Client: My target is the bacterial flavin reductase RutF: MNPEAKKKALRMITYGLYILTSKSGDRYSAGTVNWLSQSSFEPPLVMVGVKRDSGLHSTISESGVFAVNILASDQKEIASAFFKPTSVENDKINGYRFEQGETGSPLLVDLPAFFECRVVDKVERGDHTIFVGEVINAGVRKEAKPLVMWDTGWFYGG

My starting design is a 90-residue minibinder: GYEGLTLNEAADIILELMDQAFAAAEELRDSDDGNKEAMDELRDDIGYALILLIRYQDAFEAEQPEKFEELIAKMQELLDTAQEYGWDLN

Where do they meet?

Consultant: The binder's second helix lies along target Lys76 to Phe83, its third helix reaches target Arg11 and Trp154, and its tail loop lies against target Lys51, Tyr156 and Thr32 to Asn34. All structures and outcomes here are computed predictions, not measurements.

Client: I54F makes a better binder than the start. Agree or disagree?

Consultant: Agree, it is predicted to bind better and becomes the baseline. In the second helix, isoleucine touches target Lys76, Ser80 and Phe83, whereas phenylalanine touches Lys76 and Thr152. The ring may reseat the helix: binder Leu50 and Gln57 lose contacts, but Asp40, Arg43 and Ile46 gain them.

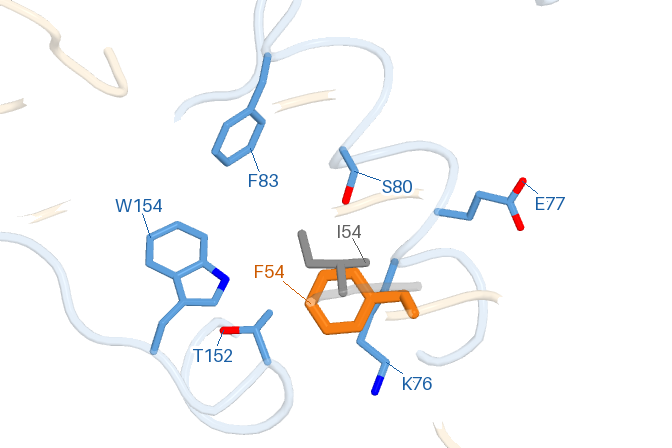
I54F, with the old side chain gray, the new orange, and target residues including Lys76 and Thr152 blue. Only one of the repeated predictions is pictured each time, with dashes for its possible hydrogen bonds; the text follows the consensus of the predictions, so the two can differ.

Client: Could D80H give a tighter hold?

Consultant: No, the predicted hold stays similar, so Asp80 stays. This third-helix position trades a salt bridge with target Arg11 for packing against Phe155, perhaps an even exchange.

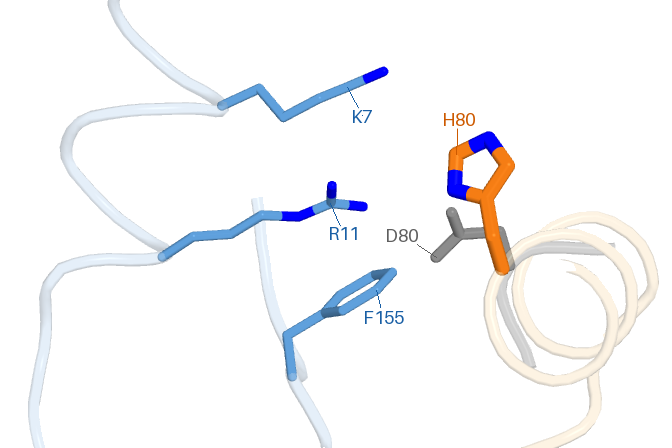
D80H beside target Lys7, Arg11 and Phe155.

Client: Where does R55Y land relative to the baseline?

Consultant: Far below it in the predictions. Binder Arg55, in the second helix, forms a salt bridge with target Glu77, which neutral tyrosine cannot replace. That may explain the drop, though the variant has no reliable placement.

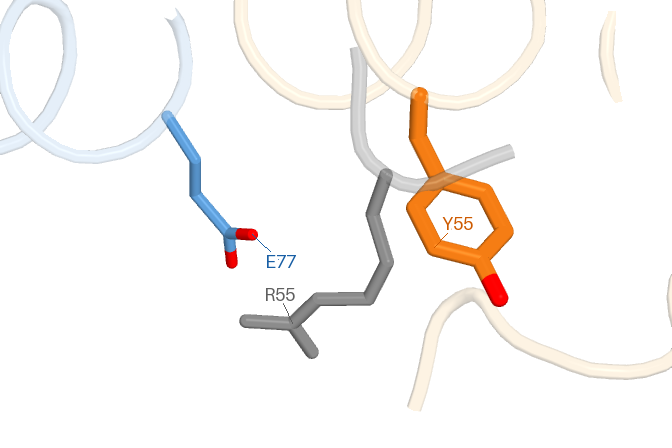
R55Y beside target Glu77.

Client: How would N90S change engagement?

Consultant: It greatly weakens predicted engagement. The binder's terminal Asn90 hydrogen-bonds to target Asn34 and the Trp35 backbone. Serine may be too short to reach both, but its complex is too uncertain to tell.

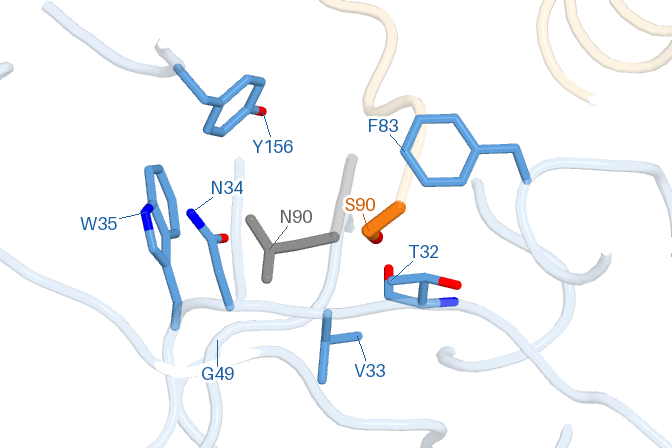
N90S laid onto the earlier pose, near target Val33, Asn34 and Trp35.

Client: Is D88Y likely to harm binding?

Consultant: Yes, it is predicted to be harmful. In the tail, aspartate hydrogen-bonds to target His128 and Tyr156; tyrosine packs against them and bonds to target Asp127 instead. Binder Asn90 also loses hydrogen bonds, suggesting that the ring displaces the tail.

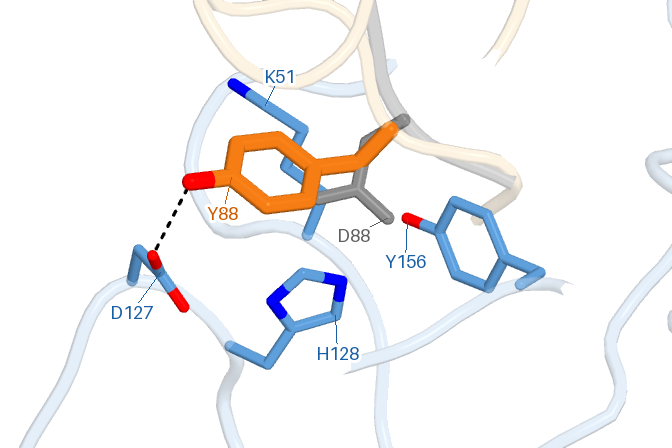
D88Y among target Lys51, Asp127, His128 and Tyr156.

Client: What's the verdict on I46W with L89W?

Consultant: Unfavorable: much weaker predicted binding. Second-helix position 46 still touches target Phe83. In the tail, Trp89 reaches target Leu17 and Met149 but gives up Asn34, Trp154 and a hydrogen bond to Tyr156. Binder Trp87 loses its packing too. Crowding is plausible, though neither change can be blamed alone.

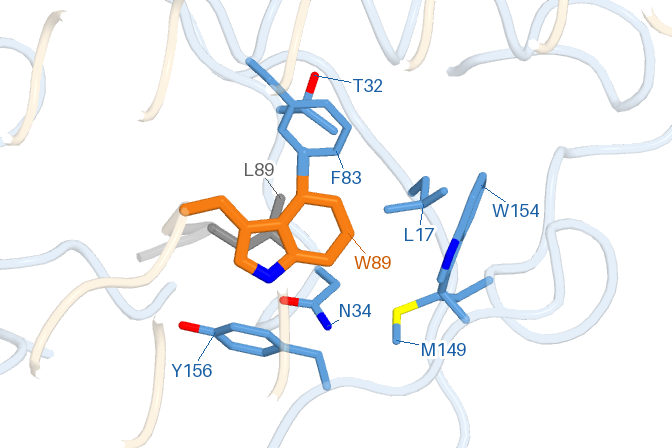
L89W among target Leu17, Phe83, Met149 and Tyr156.

Client: D40W beats the baseline. Agree or disagree?

Consultant: Disagree; it is predicted to bind far worse. Binder Asp40, in the second helix, rests against target Pro85. The variant has no dependable pose, and that contact alone doesn't explain so large a drop.

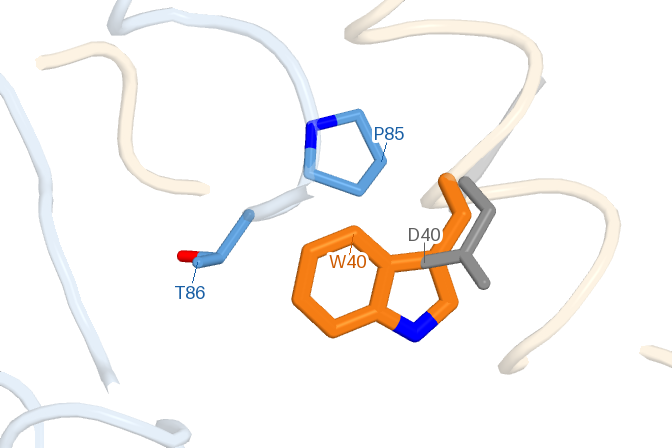
D40W laid onto the earlier pose, near target Pro85 and Thr86.

Client: Could N90L tighten the hold?

Consultant: No, the modelled hold is looser. Leucine shifts toward target Phe83 and Tyr156, abandoning asparagine's hydrogen bonds to target Asn34, Trp35 and Lys51. Together with the serine result, this suggests that the amide's reach and polarity both matter.

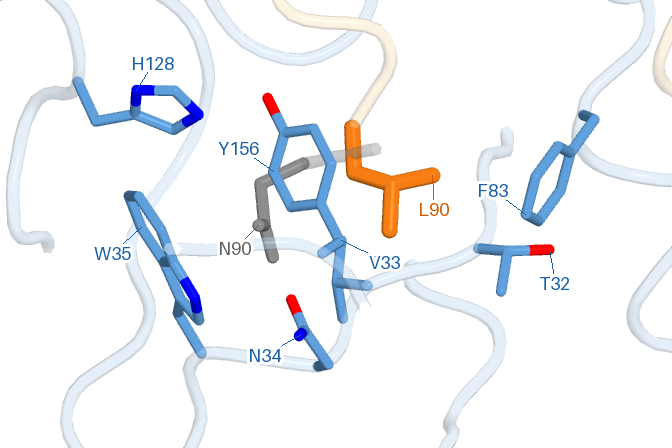
N90L among target Asn34, Trp35, Phe83 and Tyr156.

Client: Where does the step combining I72K and D88S land?

Consultant: Above the baseline in predicted binding, so both changes carry forward. In the third helix, Ile72 only grazes the target, while Lys72 lies against target Trp154, as binder Leu50, Leu53 and Phe54 now do. Binder Ser88 keeps aspartate's hydrogen bonds to target His128 and Tyr156. Enclosing the tryptophan may help, but the credit can't be divided.

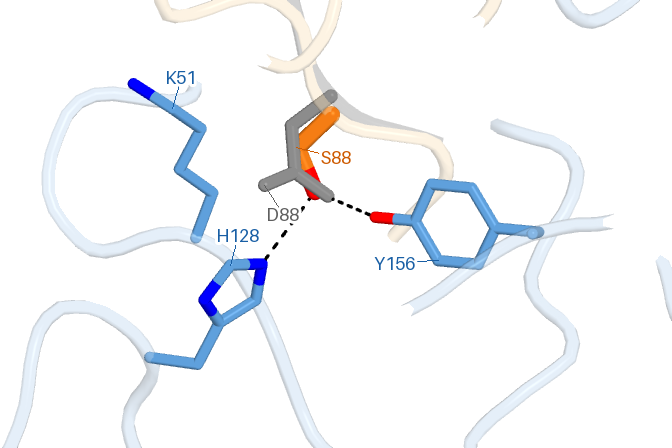
D88S beside target Lys51, His128 and Tyr156.

Client: How would R43D with D80W affect engagement?

Consultant: They are expected to weaken it sharply. Second-helix Arg43 hydrogen-bonds to the backbone of target Phe83 and Lys84, which the shorter aspartate scarcely reaches. Binder Trp80 touches target Arg11 but forfeits the salt bridge. Either loss could contribute.

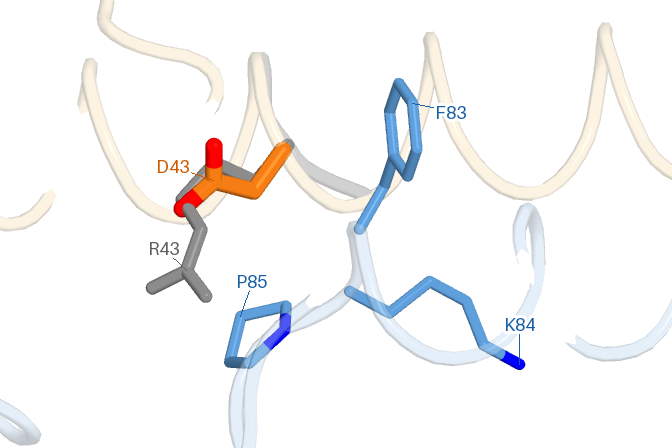
R43D beside target Phe83, Lys84 and Pro85.

Client: Is W87Y likely to be harmful?

Consultant: Yes, predicted binding falls. The tail's Trp87 spans target Phe83 and Tyr156, whereas tyrosine only brushes Phe83. The larger ring system seems necessary to reach both.

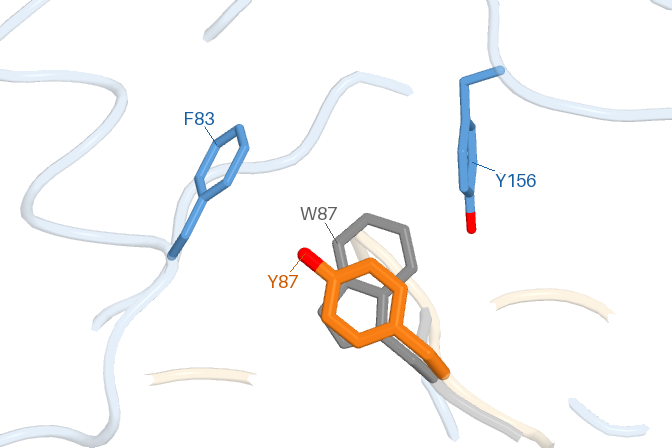
W87Y beside target Phe83 and Tyr156.

Client: What's the verdict on F54M with S88E?

Consultant: Unfavorable: far weaker computed binding. The pair replaces the ring against target Lys76, Thr152 and Trp154 and lengthens the small residue bonded to target His128 and Tyr156. With no trustworthy pose and simultaneous changes, the cause stays open.

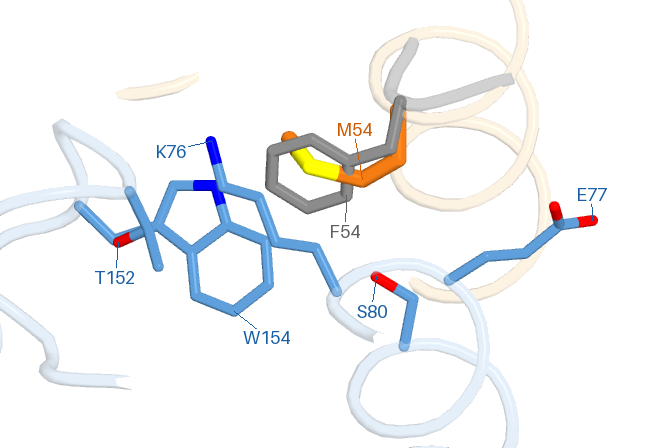
F54M near target Lys76, Thr152 and Trp154.

Client: G47H improves on the baseline. Agree or disagree?

Consultant: Disagree; predicted binding is far worse. This second-helix glycine hardly meets the target. Histidine hydrogen-bonds to target Ser80 and touches Ala81 and Lys84, but binder Arg43 loses its bonds to the target backbone, and Asp40 leaves target Pro85. Added bulk may wedge the helix away.

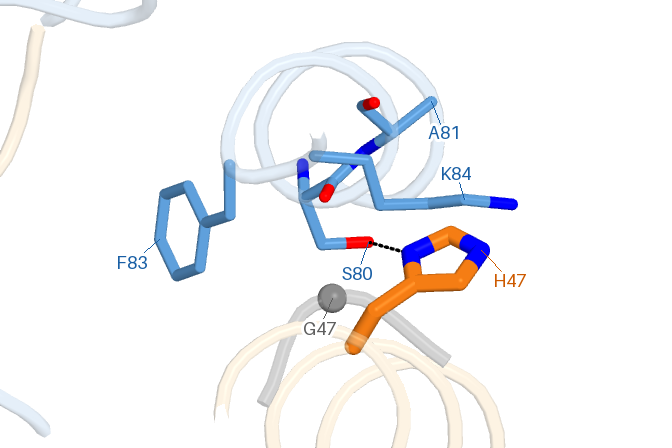
G47H among target Ser80, Ala81, Phe83 and Lys84.

Client: Could I51Y give a tighter hold?

Consultant: No, a much looser one is predicted. Isoleucine fits against target Glu77, Ser80 and Ala81; tyrosine exchanges Glu77 for Lys84. The second helix apparently shifts: binder Arg43 loses its bonds to the target backbone and pairs with target Asp53, close to the like-charged Lys51.

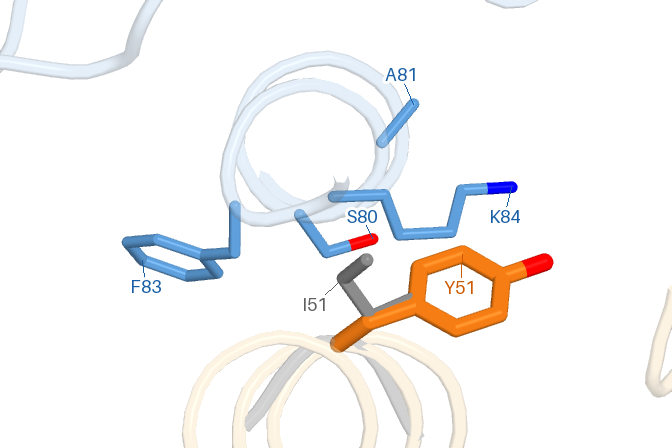
I51Y, with the old binder laid onto the new pose, near target Ser80, Ala81 and Lys84.

Client: Where does Y48D land?

Consultant: Above the baseline in predicted binding, so it carries forward. This second-helix tyrosine hydrogen-bonds to target Lys84. Aspartate keeps the packing there and forms a salt bridge, so charge pairing probably explains the gain.

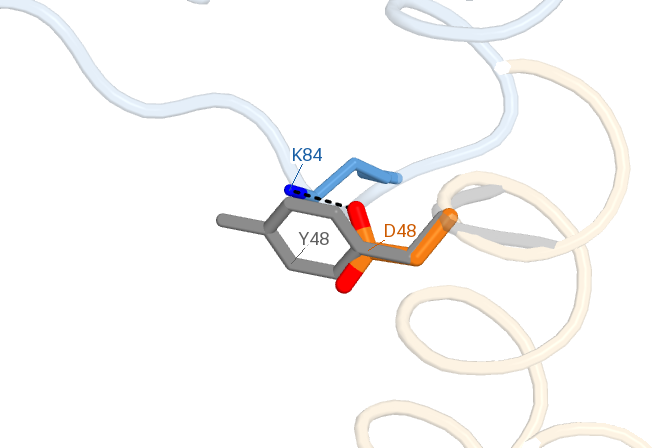
Y48D beside target Lys84.

Client: How would F54R change engagement?

Consultant: It weakens modelled engagement. Arginine keeps contact with target Lys76 and Thr152, even bonding to the latter's backbone, but loses Trp154. An aromatic ring probably suits this spot better than a positive charge beside a lysine.

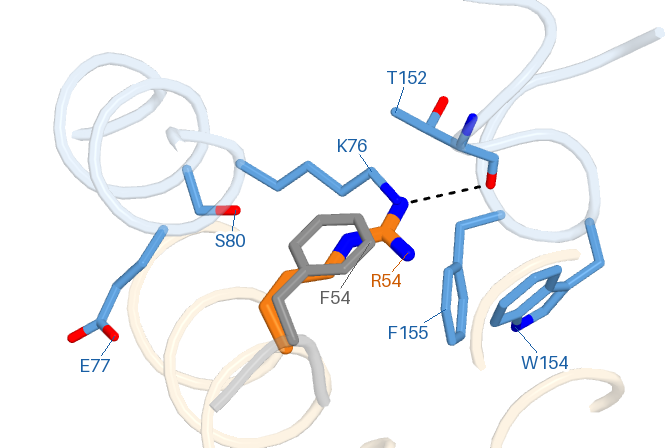
F54R near target Lys76, Thr152 and Trp154.

Client: Which design is best overall?

Consultant: The one carrying Y48D, I54F, I72K and D88S, predicted to bind far better than the start: GYEGLTLNEAADIILELMDQAFAAAEELRDSDDGNKEAMDELRDDIGDALILLFRYQDAFEAEQPEKFEELKAKMQELLDTAQEYGWSLN

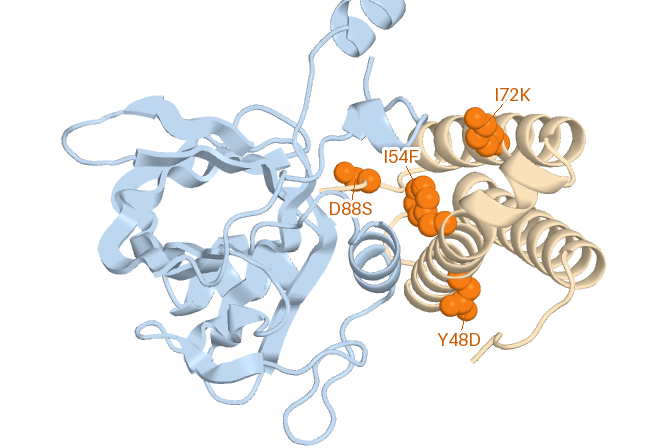
The final complex, with the target pale blue, the binder pale orange and side chains differing from the start as orange spheres.

Client: What does this target want from a binder?

Consultant: The predictions favor nonpolar packing around its aromatic residues. Binder Leu50, Leu53, Phe54 and Lys72 surround target Trp154, while binder Trp87 and Leu89 cover target Phe83 and Tyr156.

Around that core, they favor matched polar partners: binder Asp48 for target Lys84, Arg55 for target Glu77, and Arg43 for the target backbone. The tail does best with a small hydrogen-bonding residue at 88 and asparagine at 90, while binder position 80 tolerates aspartate or histidine.

They disfavor bulky rings at binder positions 40, 47, 51 and 88, a smaller ring at 87, and arginine at 54. New contacts seem to be a poor trade when they cost neighboring residues their hydrogen bonds.